# Reading an antibody interface on a GST N-terminal domain

The binder covers a compact, mostly greasy surface built from two helices, neighboring strands and the loops between them, with a few charged and polar side chains scattered across it. The target is a GST N-terminal domain-containing protein, and glutathione S-transferases typically use this domain to help bind glutathione. The binder is an antibody Fv, with one heavy and one light variable domain.

Target sequence: MITLYQFEDCPYCAMVRAVLEDLEIPYKKADVSRDKSDPVRKMLLLKSGVGTVPVAEINGEFIGESAAIIECLKKLKVG

Starting binder, heavy then light: VH: QVQLVQSGAEVKKPGASVKVSCETSGYTFLNHAISWVRQAPGHGLEWMGWIFTFSGYTNYAQKLQGRVTMTTDTSTSTAYMELRSLRSDDTAVYYCARGVDSPRHLAYWGQGTLVTVSS VL: DIQMTQSPSSVSASVGDRVTITCRASQGVGKLVAWFQHKPGKAPKLLIYAASILQSGVPSRFSGSGSGTDFTLTISSLQPEDFATYYCQQGYGRSLTFGQGTRLEIK

The predicted pose of the binder on its target:
């Protein structure tokens, strides 16, 4: 199960969505508050180490920053 | 109970490689990343990198880029760290560690593996 | 990489003393700081994570505080088993870095 924590209009989030779709990897979108004091935003910072979106949750592990997420997705697809 | 059991001590010459194993038990291997940390004699702790066991994604310390490879074997629930082109300042105790819910909060540690690099 | 600078490098103290160790990050790390205790011949032991959350099984005499760049570990009443080396560690972003360590010695 992959969940992408994101904003729909965020360009970096769009890049990750495009890679997920190109690689045909199933995922859920989870839109988050723009307010960094929101509890979900705080949880994402604690678990991923980054204060921005996108953040991907992959099998319970949290990875932030679009370049790192994309690298992770390409490794997952190759196996 | 979570256990991380590492391979035994090694003595290597400069220029060689070493591969340390970390066999895990007491939890679902693919649900947690494995981090590697070392300590040279007389020095503090130094993070080497982590591997997300589910995806195989690795994140290495910048100073070790190009010399380190972290891998896993899912069938044996074992993580590996290989360090190449060894130098005398790579002499250290090498630890594997697992976080609770990220590779950042290292609650569970292996017993350590001494690697000595000498000519 | 974010550098973590601990102070002091060593401290000499007696059983029952209050001991404070500080750690300063070279840039803001939010609350993403952990503290470890390390004794010779043993693996490091996690004491505190997220700056102030006590790890399960760690005595309540240990506490942590701080946010941003300045962080503190406090031992409220030193016990004989607390003589060890202590490390802070930041977990912001893609790298982890440890402070250089603080050796706590018996006076």
């Amino acid at each position: 199960m992959i969940t992408l924590y994101q904003f729909e209009d965020c360009p970096y989030c769009a890049m990750v969505r495009a890679v997920l779709e190109d690689l045909e990897i199933p995922y859920k979108k989870a839109d988050v508050s723009r307010d960094k004091s929101d509890p979900v935003r705080k949880m994402l910072l604690l678990k991923s180490g980054v204060g921005t979106v996108p953040v991907a949750e992959i099998n319970g592990e949290f990875i932030g920053e679009s370049a790192a997420i994309i690298e992770c997705l390409k490794k997952l697809k190759v196996g | 109970q979570v256990q991380l059991v590492q391979s035994g001590a090694e003595v290597k010459k400069p220029g060689a490689s070493v591969k340390v194993s970390c066999e895990t038990s007491g939890y679902t291997f693919l649900n947690h990343a494995i981090s590697w940390v070392r300590q040279a004699p007389g020095h503090g702790l130094e993070w080497m990198g982590w591997i997300f066991t589910f995806s195989g994604y690795t994140n290495y310390a910048q100073k070790l880029q190009g010399r380190v490879t972290m891998t896993t074997d899912t069938s044996t629930s074992t993580a590996y760290m290989e360090l190449r082109s060894l130098r005398s300042d790579d002499t250290a105790v090498y630890y594997c560690a697992r976080g609770v819910d990220s590779p950042r909060h290292l609650a569970y540690w292996g017993q350590g593996t001494l690697v000595t690099v000498s000519s | 990489d974010i550098q973590m600078t601990q102070s002091p490098s060593s401290v000499s103290a007696s059983v029952g003393d209050r001991v404070t160790i500080t750690c300063r990050a070279s840039q803001g790390v939010g609350k993403l700081v952990a503290w470890f205790q390390h004794k010779p011949g043993k693996a490091p032991k996690l004491l505190i994570y997220a700056a102030s959350i006590l790890q399960s099984g760690v005595p309540s005499r240990f506490s942590g505080s701080g946010s941003g760049t300045d962080f503190t570990l406090t031992i409220s009443s030193l016990q004989p088993e607390d003589f060890a080396t202590y490390y802070c560690q930041q977990g912001y972003g893609r790298s982890l870095t440890f402070g250089q360590g603080t050796r706590l010695e018996i006076k």

Binder numbers run sequentially along each chain, so they are not Kabat positions. On the target, L45, L46, K47 and S48 sit on one helix, and A67, A68, E71, C72, K75 and L76 on another. Strand residues I58, E61 and I63 lie between them in sequence, with N59 and G49 in loops.

In the starting pose, the heavy chain does most of the work. F52, F54, S55 and Y57 of CDR-H2 cover the strands and the second helix, while CDR-H3 reaches the first helix. The light chain adds L32 and Y92 near L45. Every pose and every binding verdict here comes from structure prediction; nothing has been measured.

## 1. Heavy A33->F / light G30->E

Heavy A33, in CDR-H1, makes a backbone hydrogen bond to target E61. Light G30, in CDR-L1, has no steady target contact.

Under A33->F / G30->E, the predicted affinity moves downward, and the starting design stays the current lead. The modelled binder shifts to a different pose, where F33 lies against target L23 and K74. Light E30 pairs with target R17 but also sits near E8, whose like charge probably offsets some of the benefit. The shift prevents a clean verdict on either change.

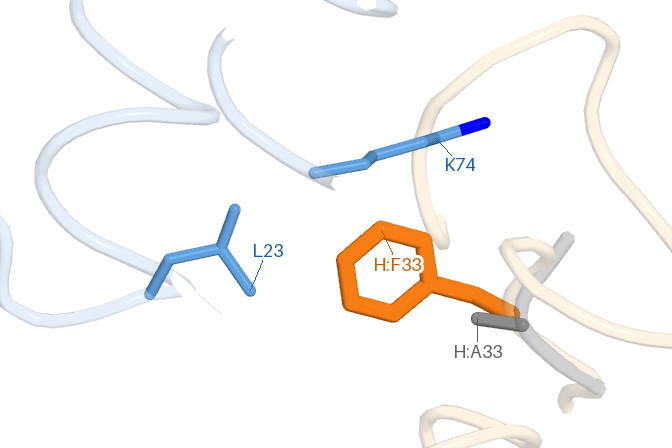
Heavy A33->F, with the old binder laid onto the new pose: old side chain gray, new one orange, target residues L23 and K74 blue. Throughout, dashed lines are the polar contacts of just the one model drawn; the text counts only contacts that most of the models share.

## 2. Heavy A33->Y / heavy F54->W

A33 is again the residue with the backbone bond to E61. F54, in CDR-H2, nestles against target I58, N59 and L76.

The predicted consequence of A33->Y / F54->W is greatly weakened binding, so the current lead stands. The model finds no placement it trusts for this candidate, leaving no new contacts to read. Both replacements are larger than the originals, and the likely problem is too much added bulk at once.

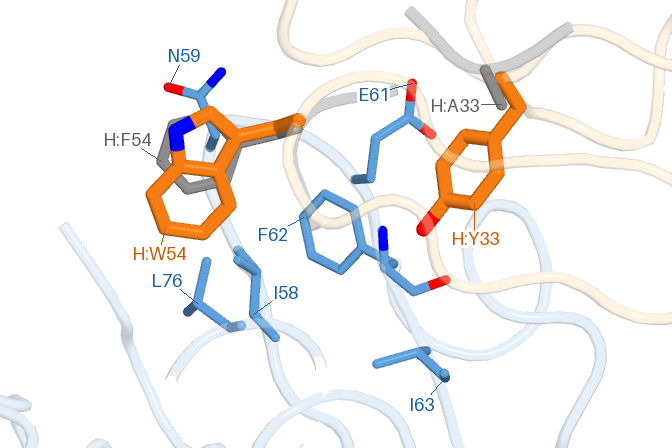
Heavy A33->Y and F54->W laid onto the earlier design's pose, with target residues I58, N59, E61, F62, I63 and L76.

## 3. Heavy S55->D / heavy D101->P

S55, in CDR-H2, sits against target L76. D101, in CDR-H3, lies along K47.

Against the target, the S55->D / D101->P form is predicted to perform far worse than the current lead, which is kept. Again there is no reliable pose. Proline removes an acidic side chain beside a lysine, a plausible loss, but the pair cannot show how much each change contributes.

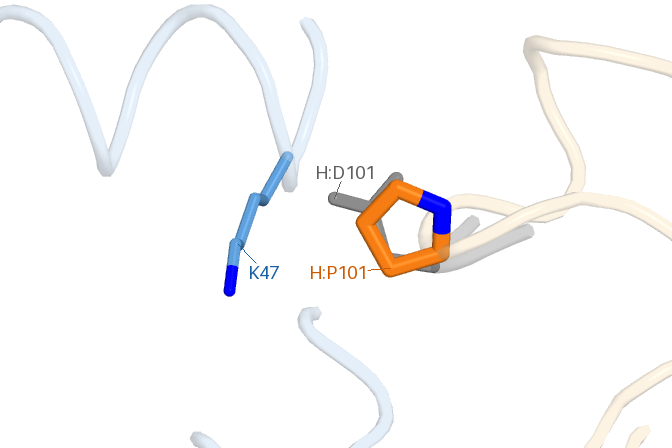
Heavy D101->P laid onto the earlier design's pose, with target residue K47.

## 4. Heavy L30->T / heavy V100->I

L30, in CDR-H1, makes a backbone hydrogen bond to target N59. V100, in CDR-H3, has no steady contact.

With L30->T / V100->I, this binder is predicted to grip the target about the same, and the current lead is unchanged. T30 keeps the bond to N59, as might be expected when the backbone, not the side chain, makes it. I100 still touches nothing steadily. Elsewhere, heavy H32 gains a backbone bond to E61 while light Y92 loses its contact with L45.

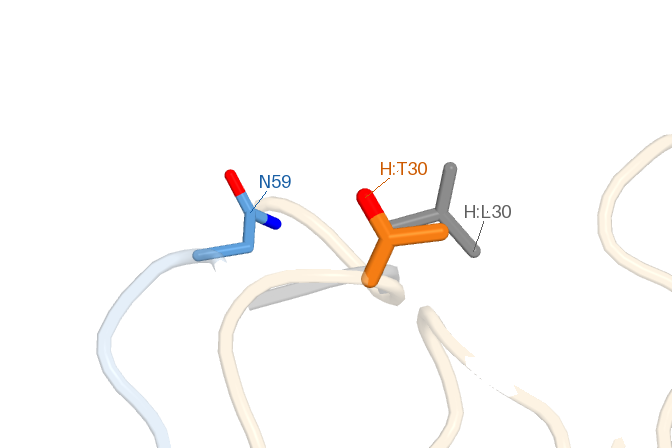
Heavy L30->T, with target residue N59.

## 5. Heavy S55->L / light L32->T

S55 is the small residue beside target L76. Light L32, in CDR-L1, rests on L45, L46 and G49.

Under S55->L / L32->T, the predicted affinity moves sharply downward; neither change is kept. No dependable pose emerges. Leucine should suit a greasy neighbor such as L76, so its extra size is the likelier difficulty at 55. The simultaneous loss of light L32 leaves the blame undivided.

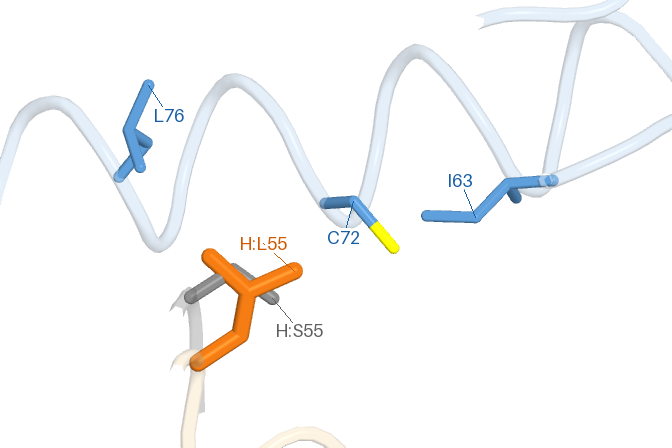
Heavy S55->L, with target residues I63, C72 and L76.

## 6. Heavy N31->S / light K31->E

Heavy N31, in CDR-H1, hydrogen-bonds to target N59. Light K31, in CDR-L1, has no steady contact.

The predicted consequence of N31->S / K31->E is strengthened binding. Both changes are carried forward in a new current lead. Yet S31 only grazes N59, and light E31 still makes no steady contact. The listed contacts therefore don't explain the gain, and the pair doesn't reveal which change brings it.

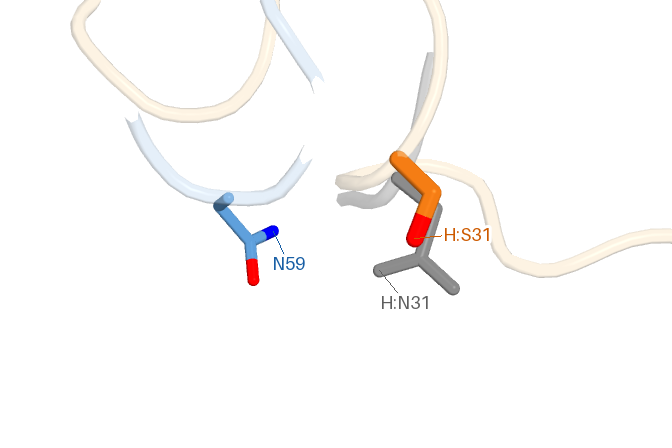
Heavy N31->S, with target residue N59.

## 7. Heavy H105->F / light Y92->R

H105, in CDR-H3, sits on target L46. Light Y92, in CDR-L3, leans on L45.

Against the target, the H105->F / Y92->R form is predicted to perform on a par with the current lead, which remains in place. F105 has only a light touch on L46, and R92 a light one on G49. Heavy D101 gains a salt bridge with K47 as R104 loses its hydrogen bond to that residue's backbone, an exchange that may help keep the balance.

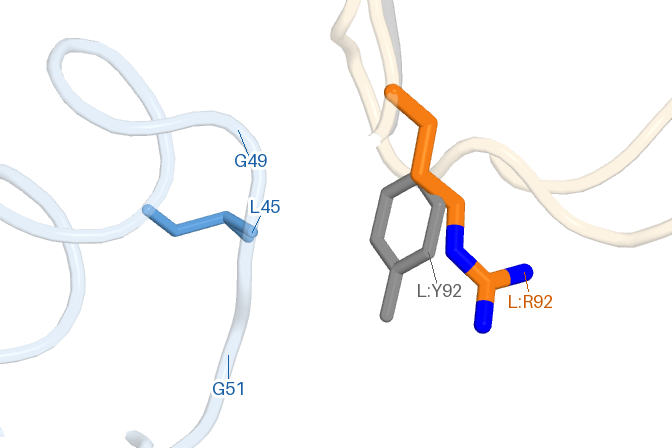
Light Y92->R, with target residues L45, G49 and G51.

## 8. Heavy G56->A / light Y92->I

G56, in CDR-H2, lightly touches target K75. Light Y92 is still the tyrosine on L45.

With G56->A / Y92->I, this binder is predicted to grip the target about the same, so the current lead holds. A56 keeps the faint contact with K75, while I92 moves from L45 to a slight contact with G49. The tyrosine's contact with L45 is apparently not essential.

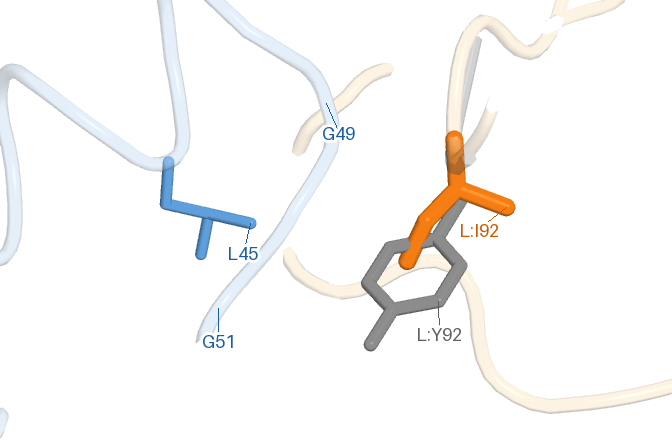
Light Y92->I, with target residues L45, G49 and G51.

## 9. Heavy F52->L / heavy R104->Q

F52, in CDR-H2, covers target E61 and I63. R104, in CDR-H3, hydrogen-bonds through its side chain to the backbone of K47 and S48.

Under F52->L / R104->Q, the predicted affinity moves downward, and the current lead is retained. L52 still covers E61 and I63, but Q104 makes only a faint contact with L46. Glutamine is shorter and uncharged, so losing arginine's bonds is a plausible cause. H105 also leaves L46, while Y57 gains I63.

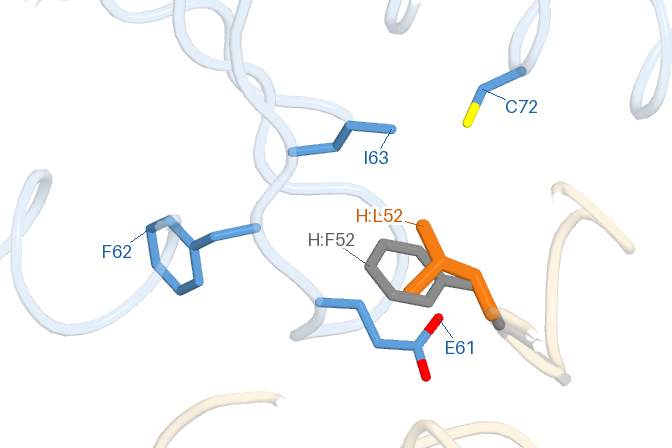
Heavy F52->L, with target residues E61, F62, I63 and C72.

## 10. Heavy Y57->I / heavy H105->V

Y57, in CDR-H2, lies across target E71 and C72. H105 contacts L46.

The predicted consequence of Y57->I / H105->V is greatly weakened binding, and the current lead survives. The model commits to no pose. Both new side chains are smaller than the old ones, so they may leave the two helices poorly covered, though the changes can't be separated.

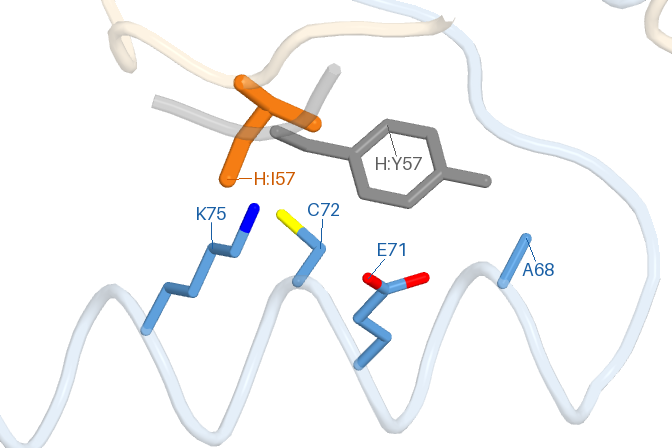
Heavy Y57->I, with target residues A68, E71, C72 and K75.

## 11. Heavy T53->Q / light Y92->Q

T53, in CDR-H2, has no steady target contact. Light Y92 contacts L45.

Against the target, the T53->Q / Y92->Q form is predicted to perform worse than the current lead, which stays. Q53 still contacts nothing steadily, Q92 only brushes G49, and heavy H105 loses L46. Those lost contacts may contribute, but they don't assign the cost to either change.

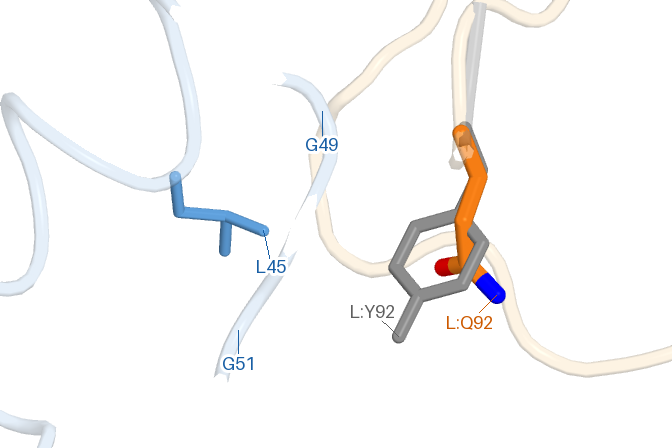
Light Y92->Q, with target residues L45, G49 and G51.

## 12. Heavy S55->Y / heavy S102->L

S55 sits beside target L76, and S102, in CDR-H3, rests on K47.

With S55->Y / S102->L, this binder is predicted to grip the target much worse; the current lead is untouched. No trustworthy pose is available. Both serines give way to much larger side chains, and crowding is the simplest inference.

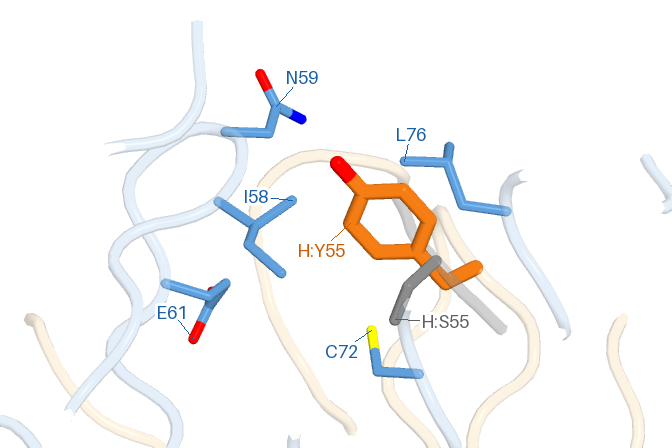
Heavy S55->Y, with target residues I58, N59, E61, C72 and L76.

## 13. Heavy H32->F / heavy Y57->H

H32, in CDR-H1, has a marginal contact with target E61. Y57 covers E71 and C72.

Under H32->F / Y57->H, the predicted affinity moves sharply downward, and neither change is adopted. The contacts look deceptively healthy: F32 makes a backbone bond to E61, H57 still covers E71 and C72, and D101 gains a salt bridge with K47. They don't explain the size of the loss.

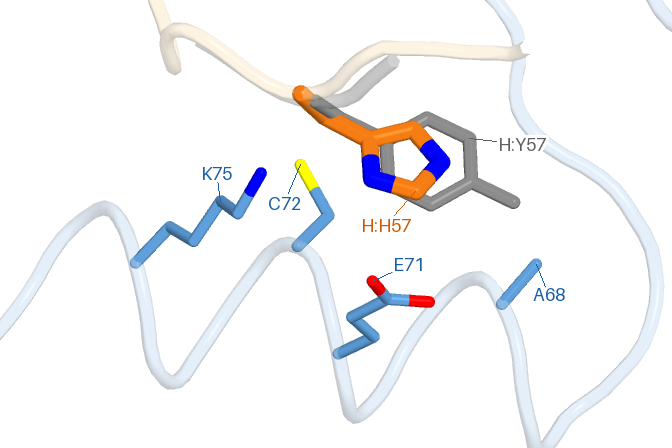
Heavy Y57->H, with target residues A68, E71, C72 and K75.

## 14. Light G30->E / light Y92->Q

Light G30 has no steady contact in the current lead, and Y92 is the residue on target L45.

The predicted consequence of G30->E / Y92->Q is strengthened binding, and both changes enter the new current lead. E30 now contacts L45, Q92 lightly touches G49, and light A50 gains L46, while heavy H105 largely withdraws from L46. The light chain may be compensating for that retreat. Candidate 11 also carried Q92, so the different outcome depends on its partners.

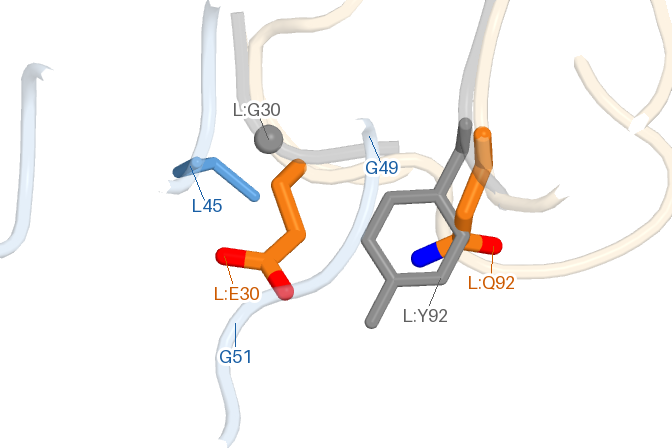
Light G30->E and Y92->Q, with target residues L45, G49 and G51.

## 15. Heavy A33->F / heavy H105->F

A33 holds its backbone bond to target E61, and H105 now only skims L46.

Against the target, the A33->F / H105->F form is predicted to perform better than the current lead. Both phenylalanines are carried forward. F33 covers E61 and I63, F105 settles on L46, and F52 adds I58 and C72. D101 exchanges its side-chain contact with K47 for a backbone bond. More aromatic surface against greasy residues is the likely benefit, shared between the two changes.

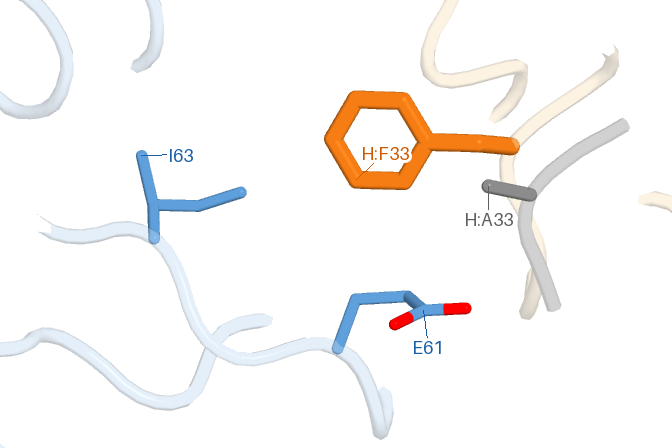
Heavy A33->F, with target residues E61 and I63.

## 16. Heavy F54->N / heavy D101->Q

F54 covers target I58, N59 and L76. D101 makes its backbone bond to K47.

With F54->N / D101->Q, this binder is predicted to grip the target worse, so the current lead keeps its place. N54 retains only N59, while Q101 preserves the backbone bond and S31 gains a hydrogen bond to N59. Asparagine is smaller and more polar than phenylalanine, which probably explains the lost contacts with I58 and L76.

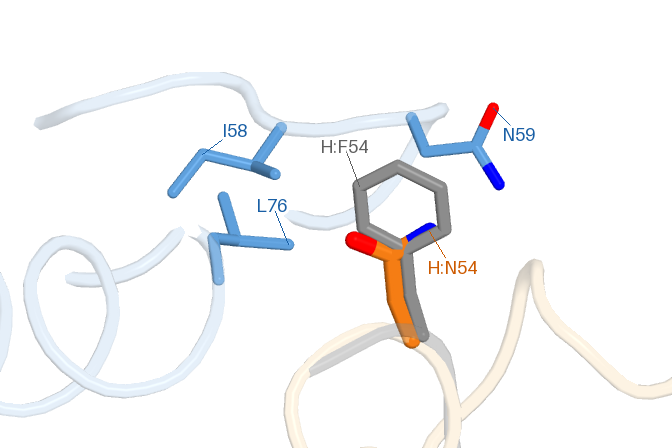
Heavy F54->N, with target residues I58, N59 and L76.

## The final design

The best design is the candidate with heavy N31->S, A33->F and H105->F, and light G30->E, K31->E and Y92->Q. It is predicted to bind far better than the starting antibody.

Final binder, heavy then light: VH: QVQLVQSGAEVKKPGASVKVSCETSGYTFLSHFISWVRQAPGHGLEWMGWIFTFSGYTNYAQKLQGRVTMTTDTSTSTAYMELRSLRSDDTAVYYCARGVDSPRFLAYWGQGTLVTVSS VL: DIQMTQSPSSVSASVGDRVTITCRASQGVEELVAWFQHKPGKAPKLLIYAASILQSGVPSRFSGSGSGTDFTLTISSLQPEDFATYYCQQGQGRSLTFGQGTRLEIK

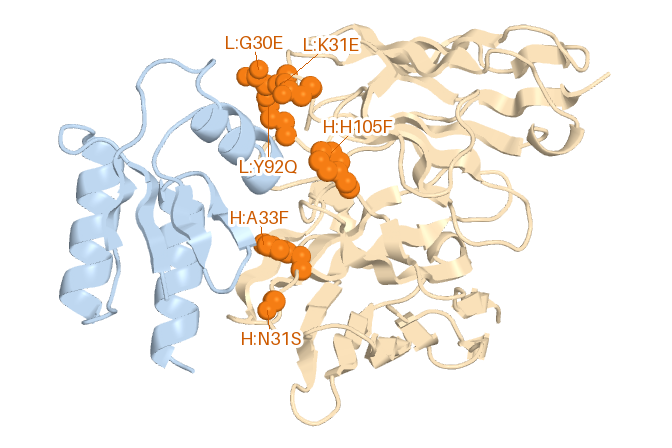
The whole final complex, target pale blue and binder pale orange, with the side chains that differ from the start as orange spheres.

## What this target wants from a binder

The predictions favor broad aromatic cover over the strands and second helix. Heavy F54 suits I58 and L76: both tryptophan and asparagine there appear in losing pairs. Heavy Y57 also looks worth keeping, since isoleucine and histidine each accompany large losses. F52 belongs to the same patch, but its only test is confounded by the loss of R104.

Heavy 55 seems to need a small side chain. Aspartate, leucine and tyrosine all appear in heavily losing pairs, and size is what they share, though each had a partner.

On the first helix, the predictions favor phenylalanine at heavy 105 over L46, and a long, cationic arginine at 104 to reach the backbone. D101 is best left alone, as proline and glutamine both appear in losing pairs. Heavy F33 helps in the final setting, yet the same change came with a shifted pose and a loss at the start, so context matters.

In the light chain, greasy L32 spans L45, L46 and G49; its one replacement, threonine, lost alongside a change at heavy 55. Position 92 is forgiving, and E30 is favored only in the later background. Avoid bulk at heavy 55, smaller side chains at heavy 54 and 57, and the assumption that a preserved contact guarantees preserved binding.